# Fitting a helical minibinder to ribosomal protein uS8

A binder at this site has to deal with two kinds of chemistry at once. The target, bacterial small ribosomal subunit protein uS8, presents hydrophobic side chains among charged ones. Covering the first releases ordered water, but covering the second is costly unless the binder supplies polar partners.

Target sequence: MMVNDPVADMFARIKNAINRRKEVIKIPGSKLKKSILELLKKEGYIADYSIEPINDYSYNFVVKLKYHKGKSVINDMIRISKPGRRIYKPHNDIPRILSGMGLTIVSTSKGIISHKEALKNKVGGEVIGFVY

Starting binder, 72 residues: DFEEKEEKKYAKPMEEFKKEVEEAESVDEIKDKTKDFLKTIAESESPNVVEEGLELVKGADKKIEELKAKQQ

In silico complex, binder last:
């Protein structure tokens, strides 16, 4: 399945699954999505993910969603930079949400990292989106 | 003009968000308004609209810090 914005597609799949209270979902695999899922796991927004081969050329991520007392840890995911409308910020101007209590996902020369790590490492990049 | 049309479409939401943040009396109120505002501007096809909106979000963050300081 080819989509115009695979990251936005992943965000939508996760948000839809949360609305339906699913514990596990499948997301078409890619290197960019893997990097984002690693950051989400590191930041505590998902419980885990694993790779499920489909065939020799493609795979899914099997993503285990995270709930606390019946409520999803993820409340929302907002796509900011998208194809045809990219948003770049230097390290000292990366926007944060909820006074820093949420996650700003930044694509940098050092990989897909949080706004906090981007500031610490003094690298700017593309503001992928917010999670909270 | 696409940019002018898009900027006009979002001018009211931006004015309203600025006012809501300035008048807010609690951190939670600002956080809720910021979430709704971000969803609105993220729909724009204009980088200028998104950039301006993100500057307003930065202003909201400053207001949150001011409110936290007054409550100490």
């Amino acid at each position: 399945m080819m989509v115009n914005d695979p990251v936005a597609d992943m965000f939508a799949r996760i948000k839809n699954a949360i609305n339906r209270r699913k514990e596990v979902i499948k997301i078409p695999g890619s290197k960019l999505k893997k990097s984002i899922l690693e950051l989400l796991k590191k930041e505590g927004y998902i419980a885990d993910y694993s790779i499920e081969p489909i065939n020799d050329y493609s795979y899914n991520f099997v993503v285990k969603l995270k709930y606390h007392k019946g409520k999803s840890v993820i409340n929302d995911m907002i796509r900011i930079s998208k194809p045809g409308r990219r948003i770049y910020k230097p390290h000292n101007d990366i926007p944060r949400i909820l006074s820093g209590m949420g996650l700003t996902i930044v694509s940098t020369s050092k990989g897909i990292i949080s706004h906090k790590e981007a500031l610490k490492n003094k690298v700017g990049g593309e503001v992928i989106g917010f999670v909270y | 003009d696409f940019e002018e049309k898009e900027e006009k479409k979002y001018a009211k939401p931006m004015e309203e968000f600025k006012k809501e943040v300035e008048e807010a009396e609690s951190v939670d109120e600002i956080k809720d308004k910021t979430k709704d505002f971000l969803k609105t501007i993220a729909e724009s096809e204009s980088p200028n609209v998104v950039e301006e909106g993100l500057e307003l979000v930065k202003g909201a963050d400053k207001k949150i810090e001011e409110l936290k300081a007054k409550q100490q």

All structures and binding effects here are computed, not measured. Each design makes one substitution in the incumbent, the best binder so far. The binder meets uS8 through helices 2 and 3 and the loop between them, and every residue named from position 76 upward belongs to the target.

## Around target Leu98 and Ser99

The first design changes Lys31 to Met in helix 2, where the lysine rests against the target's Leu98. By the model, the result is more likely to bind, and it becomes the incumbent. Met31 keeps that contact, while binder Glu55 gains a salt bridge to Lys89. An uncharged, flexible chain probably suits a leucine neighbor better than one ending in a charge.

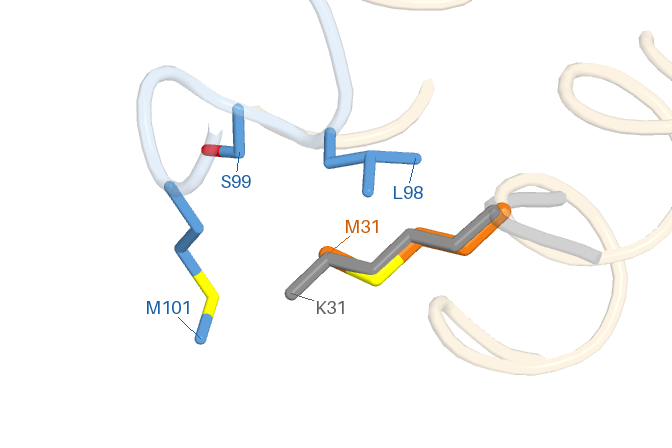
Lys31 to Met near Leu98, Ser99 and Met101, with the old side chain gray, the new one orange and target residues blue. Throughout, dashed lines are the polar contacts of just the one model drawn; the text counts only contacts that most of the models share.

In helix 3, Asp61 forms a salt bridge with target Arg96 and a hydrogen bond to the backbone of Ser99. Changing Asp61 to Tyr leaves the design far less likely to bind in the model. Tyrosine lies against both residues and hydrogen-bonds to Arg96, but the charge pair is gone, as are binder Glu65's links to Arg96 and Ser99. The bulky ring seems to disrupt a shared polar network.

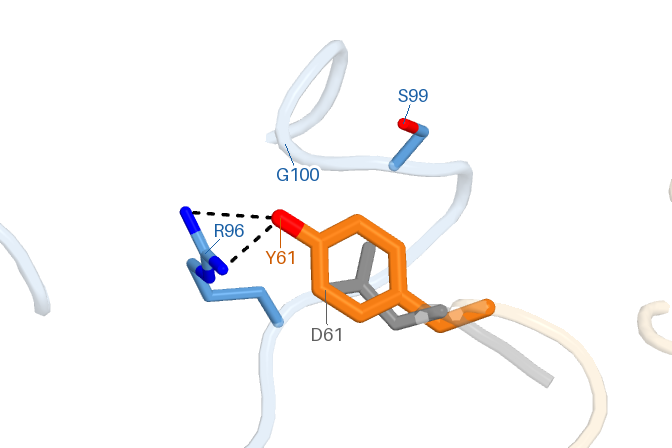
Asp61 to Tyr beside target Arg96, Ser99 and Gly100.

## The hydrophobic patch and the connecting loop

Next comes Leu38 to Ala, at a helix 2 position touching the target's Ile78 and Phe130. The predicted likelihood of binding hardly moves, so leucine stays. Alanine only grazes Ile78 and Ile97, but binder Lys39 now leans on Ile78, which may offset some of the lost surface.

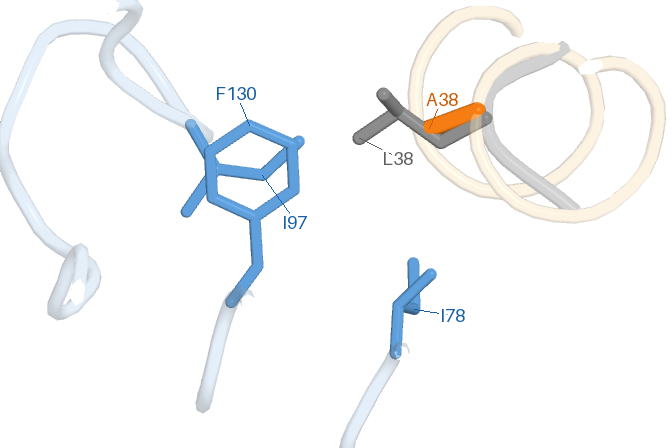
Leu38 to Ala facing target Ile78, Ile97 and Phe130.

Val50, in helix 3, sits against target Arg85 and Ile87. With Val50 to Gln, the model finds binding far less likely. Glutamine hydrogen-bonds to the backbone of Ile80 but gives up valine's contacts, and binder Ala42 and Ser44 lose their backbone hydrogen bonds to Arg85. New salt bridges elsewhere do not rescue it, suggesting that a compact nonpolar group helps seat this region.

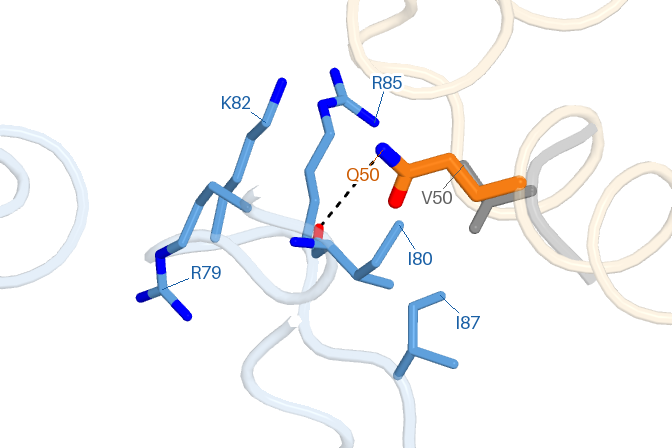
Val50 to Gln among target Arg79, Ile80, Lys82, Arg85 and Ile87.

One turn along, the substitution is Leu54 to Val, where leucine contacts the target's Pro95 and Phe130. This design is less likely to bind, by the model. Valine touches Ile80 and Pro95 but no longer Phe130. Binder Lys39 also loses its salt bridge to Asp76, and the backbone bonds to Arg85 disappear. The shorter chain may force the helices to settle differently.

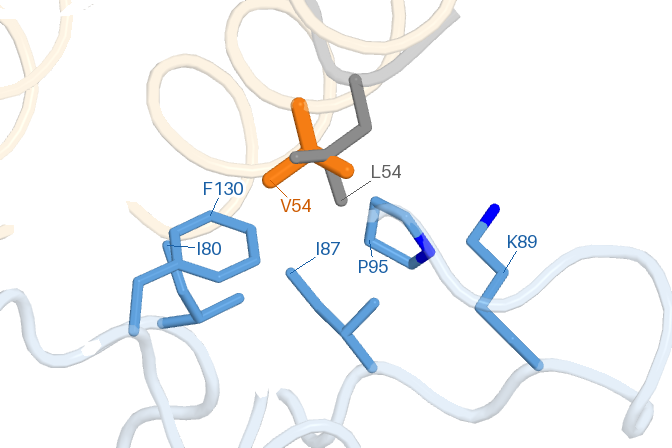
Leu54 to Val with target Ile80, Ile87, Lys89, Pro95 and Phe130.

The loop residue Glu45 only brushes target Lys82 and Arg85. Shortening Glu45 to Asp leaves the modelled chance of binding about level, and the incumbent stands. Aspartate does form a salt bridge with Lys82, but such pairs often contribute little when water can compete for both partners.

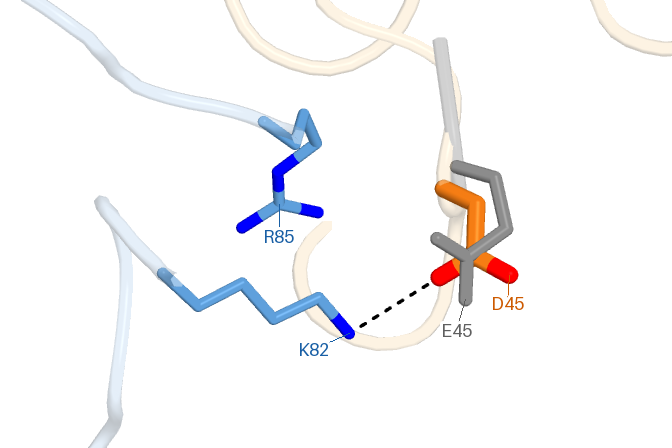
Glu45 to Asp near target Lys82 and Arg85.

Another design tries Leu38 to Asp, again replacing the side chain that meets target Ile78 and Phe130. Binding becomes far less likely, according to the model. Aspartate touches Phe130 and finds no charged partner. Since alanine was tolerated here, lost bulk is a poor explanation. The likelier cost is stripping water from a carboxylate to press it against hydrophobic residues.

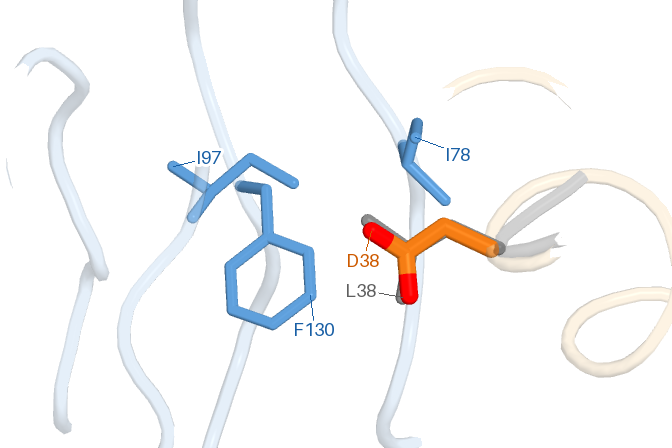
Leu38 to Asp facing target Ile78, Ile97 and Phe130.

Lys35 lies along the target's Leu98 and Tyr132, and the substitution here is Lys35 to Phe. The model rates this design less likely to bind. The ring reaches Asp76, Ile78, Ile97 and Tyr132 but leaves Leu98, while binder Glu55, Lys58 and Lys68 each lose an interaction. A rigid ring may gain local contact at the expense of helix 3's fit.

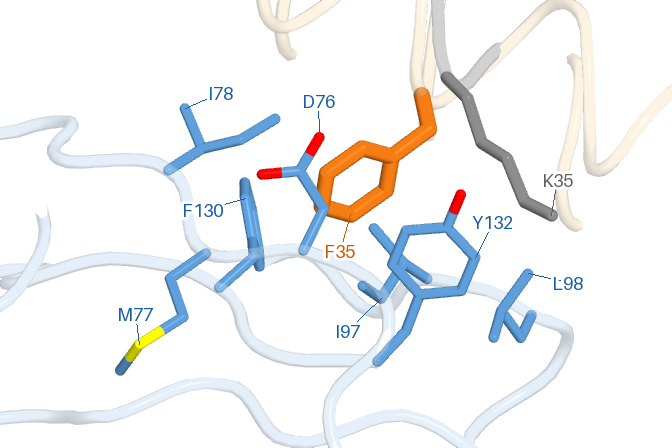
Lys35 to Phe with target Asp76, Met77, Ile78, Ile97, Leu98, Phe130 and Tyr132.

## The start of helix 3

Pro47 rests on target Arg85. Changing Pro47 to Lys makes binding more likely in the model, and this design takes over as the incumbent, carrying Met31 with it. Lysine merely skims Arg85, Arg86 and Ile87, and binder Ala42 loses its backbone bond to Arg85. These contacts do not explain the gain, though removing proline could let the nearby backbone adjust.

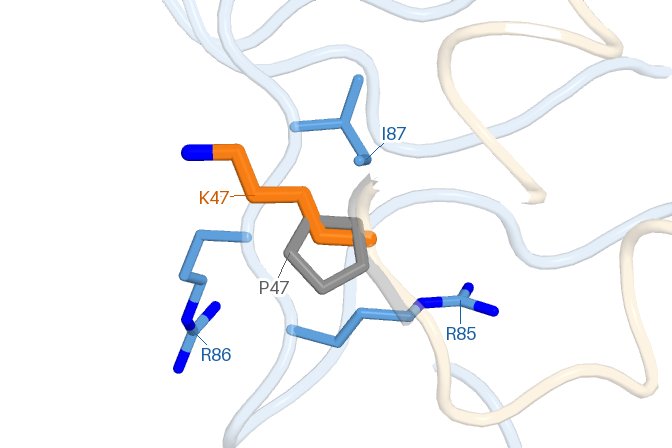
Pro47 to Lys beside target Arg85, Arg86 and Ile87.

Glu52 to Gln removes a charge from a binder residue with no lasting target contact. The model sees about the same likelihood of binding, and Glu52 is retained. Glutamine makes no lasting contact either, so the charge here probably matters little to the interface.

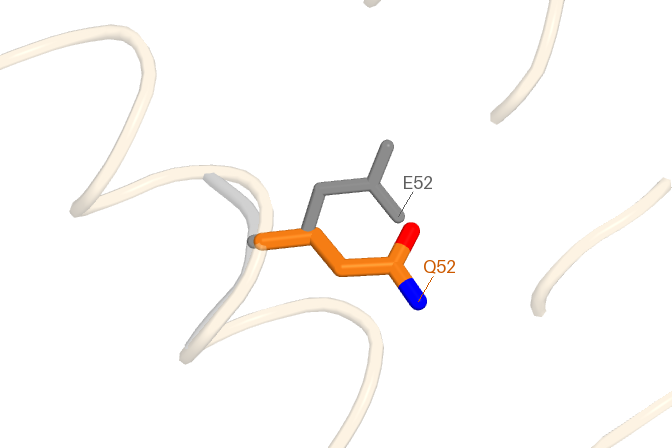
Glu52 to Gln, with no target residue close enough to draw.

Its neighbor Glu51 touches target Ile87 and forms a salt bridge with Lys89. After Glu51 to Asn, binding is predicted to be about as likely as before, so the incumbent holds. Asparagine hydrogen-bonds to Lys89, and binder Glu55 loses its own bridge to that lysine. A neutral polar partner appears to be enough.

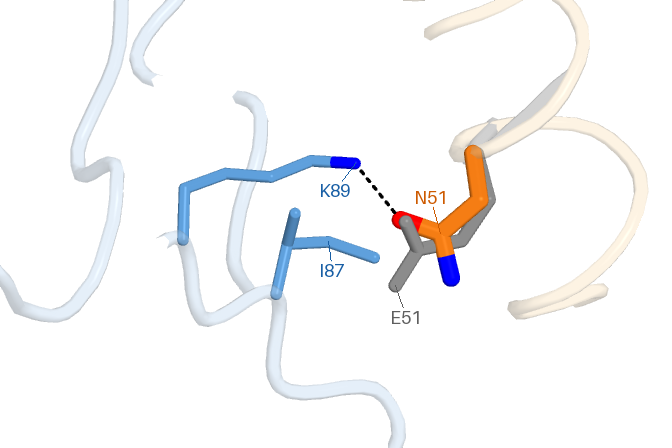
Glu51 to Asn near target Ile87 and Lys89.

## Target Phe130 and its surroundings

In the current incumbent, Leu38 contacts target Ile97 and Phe130. The substitution Leu38 to Met yields a design that the model considers more likely to bind, and it is carried forward. Methionine spans Ile78, Ile97, Phe130 and Tyr132, and binder Lys39 joins it against Ile78. Its longer, unbranched chain probably follows this surface better than leucine or alanine can, without aspartate's charge.

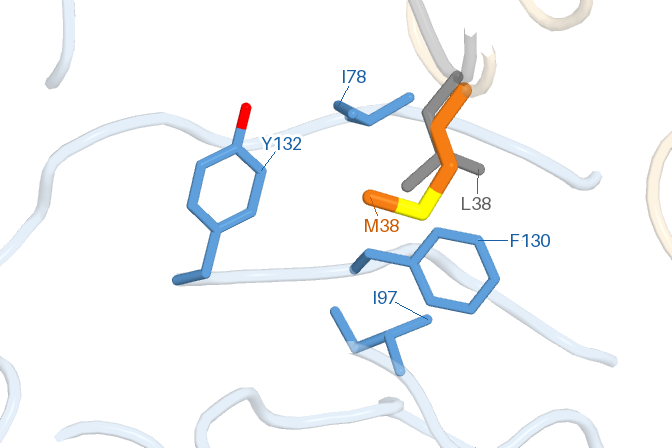
Leu38 to Met among target Ile78, Ile97, Phe130 and Tyr132.

Glu55 bridges to target Lys89 but also sits close to the like-charged Asp93. Glu55 to Asp makes no real difference to the predicted chance of binding and is not kept. Aspartate preserves the bridge and avoids the close approach to Asp93, while binder Glu45 and Glu51 lose their salt bridges. The gains and losses may simply cancel.

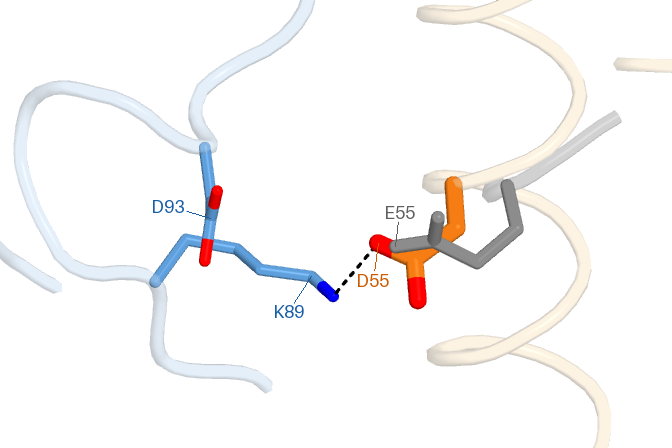
Glu55 to Asp with target Lys89 and Asp93.

The next design changes Leu54 to Ala, at the position lying against target Pro95 and Phe130. By the model, it is far less likely to bind. Alanine makes only glancing contact with Lys89 and Pro95. Like valine, it misses Phe130, and the heavier loss with the smaller residue suggests that leucine's reach and volume both matter.

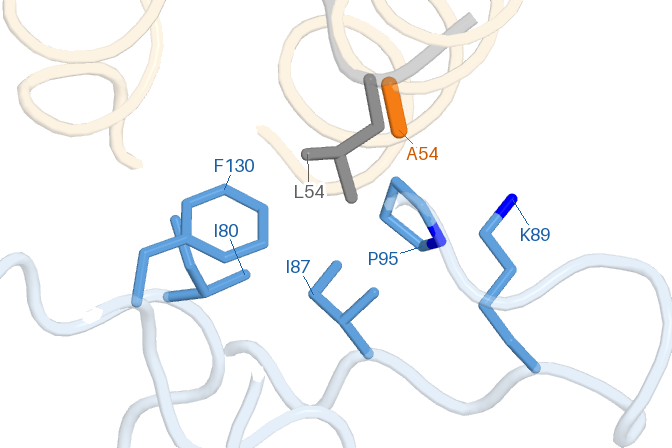
Leu54 to Ala with target Ile80, Ile87, Lys89, Pro95 and Phe130.

Lys58 lies against the target's Pro95 and Asp93, forming a salt bridge with the latter. For Lys58 to Gln, the modelled likelihood of binding is essentially unchanged, and lysine remains. Glutamine still touches Asp93 and hydrogen-bonds to the backbone of Asn92. Binder Glu45, Glu51 and Glu55 lose their salt bridges too, a further sign that these particular pairs are dispensable.

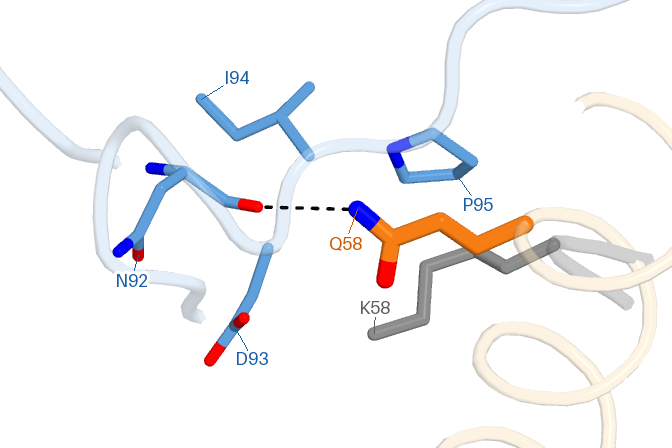
Lys58 to Gln near target Asn92, Asp93, Ile94 and Pro95.

## The end of helix 2, and helix 1

Ala42 now makes a backbone hydrogen bond to target Lys82. Changing Ala42 to Ile makes the design far less likely to bind, in the model's estimate. Isoleucine contacts Ile78, Arg79 and Ile80, and its backbone bonds to Arg85, but binder Met38 loses Ile78, Ile97 and Tyr132. The branched side chain plausibly wedges helix 2 away from the hydrophobic patch.

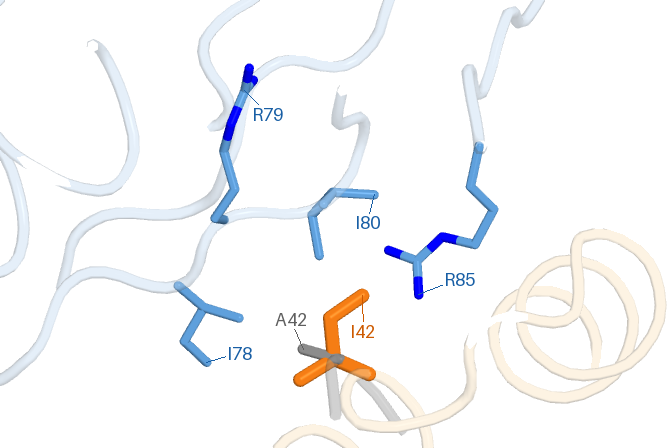
Ala42 to Ile beside target Ile78, Arg79, Ile80 and Arg85.

Phe2 to Ile falls in helix 1, where phenylalanine has no persistent contact with uS8. The model judges the design about equally likely to bind, and the incumbent stays. Isoleucine also remains off the interface. Binder Glu45 loses its bridge to Lys82, again with little apparent consequence.

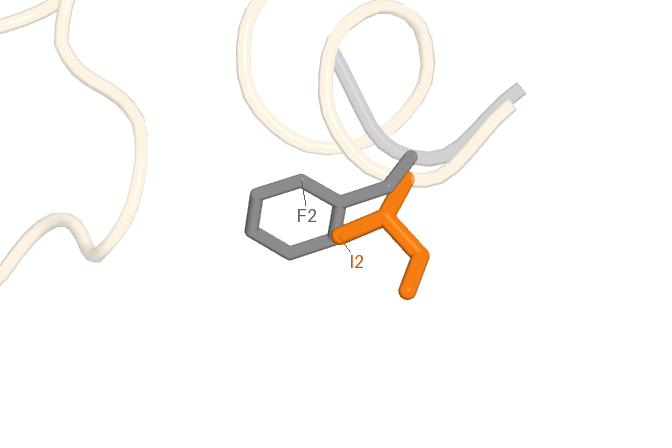
Phe2 to Ile, with no target residue close enough to draw.

## What uS8 wants from a binder

The best design combines Lys31 to Met, Pro47 to Lys and Leu38 to Met. By the model, it is far more likely to bind than the starting binder, and its interface is predicted with confidence.

Final binder: DFEEKEEKKYAKPMEEFKKEVEEAESVDEIMDKTKDFMKTIAESESKNVVEEGLELVKGADKKIEELKAKQQ

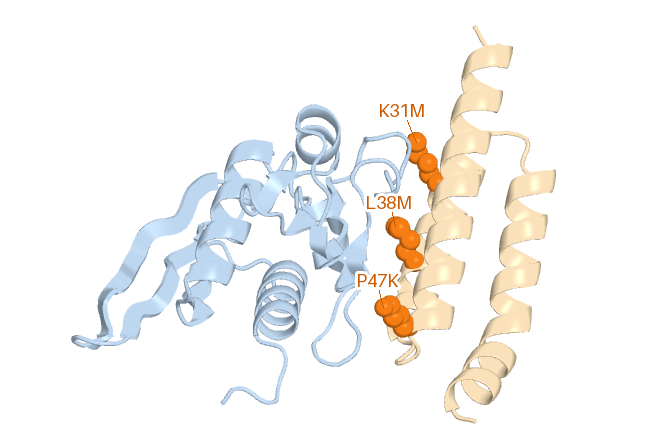
The final complex, with the target pale blue, the binder pale orange and the side chains that differ from the start as orange spheres.

The predictions favor nonpolar side chains of the right shape. On the binder, that means flexible methionines at 31 and 38, against target Leu98 and the patch of Ile78, Ile97, Phe130 and Tyr132. It also means leucine at 54 to reach Pro95 and Phe130, compact valine at 50 against Arg85 and Ile87, and a small residue at 42. Lysine is preferred to proline at 47, for reasons the contacts leave open.

Among the polar positions, the model favors keeping binder Asp61, which shares target Arg96 and Ser99 with Glu65. Positions 45, 51, 55 and 58 each tolerate the polar alternative tried. The substitutions to avoid are an acid at 38, a longer polar chain at 50, a shorter chain at 54, added bulk at 42, and aromatic rings at 35 or 61. New contacts appear to help only when they leave the rest of the interface seated.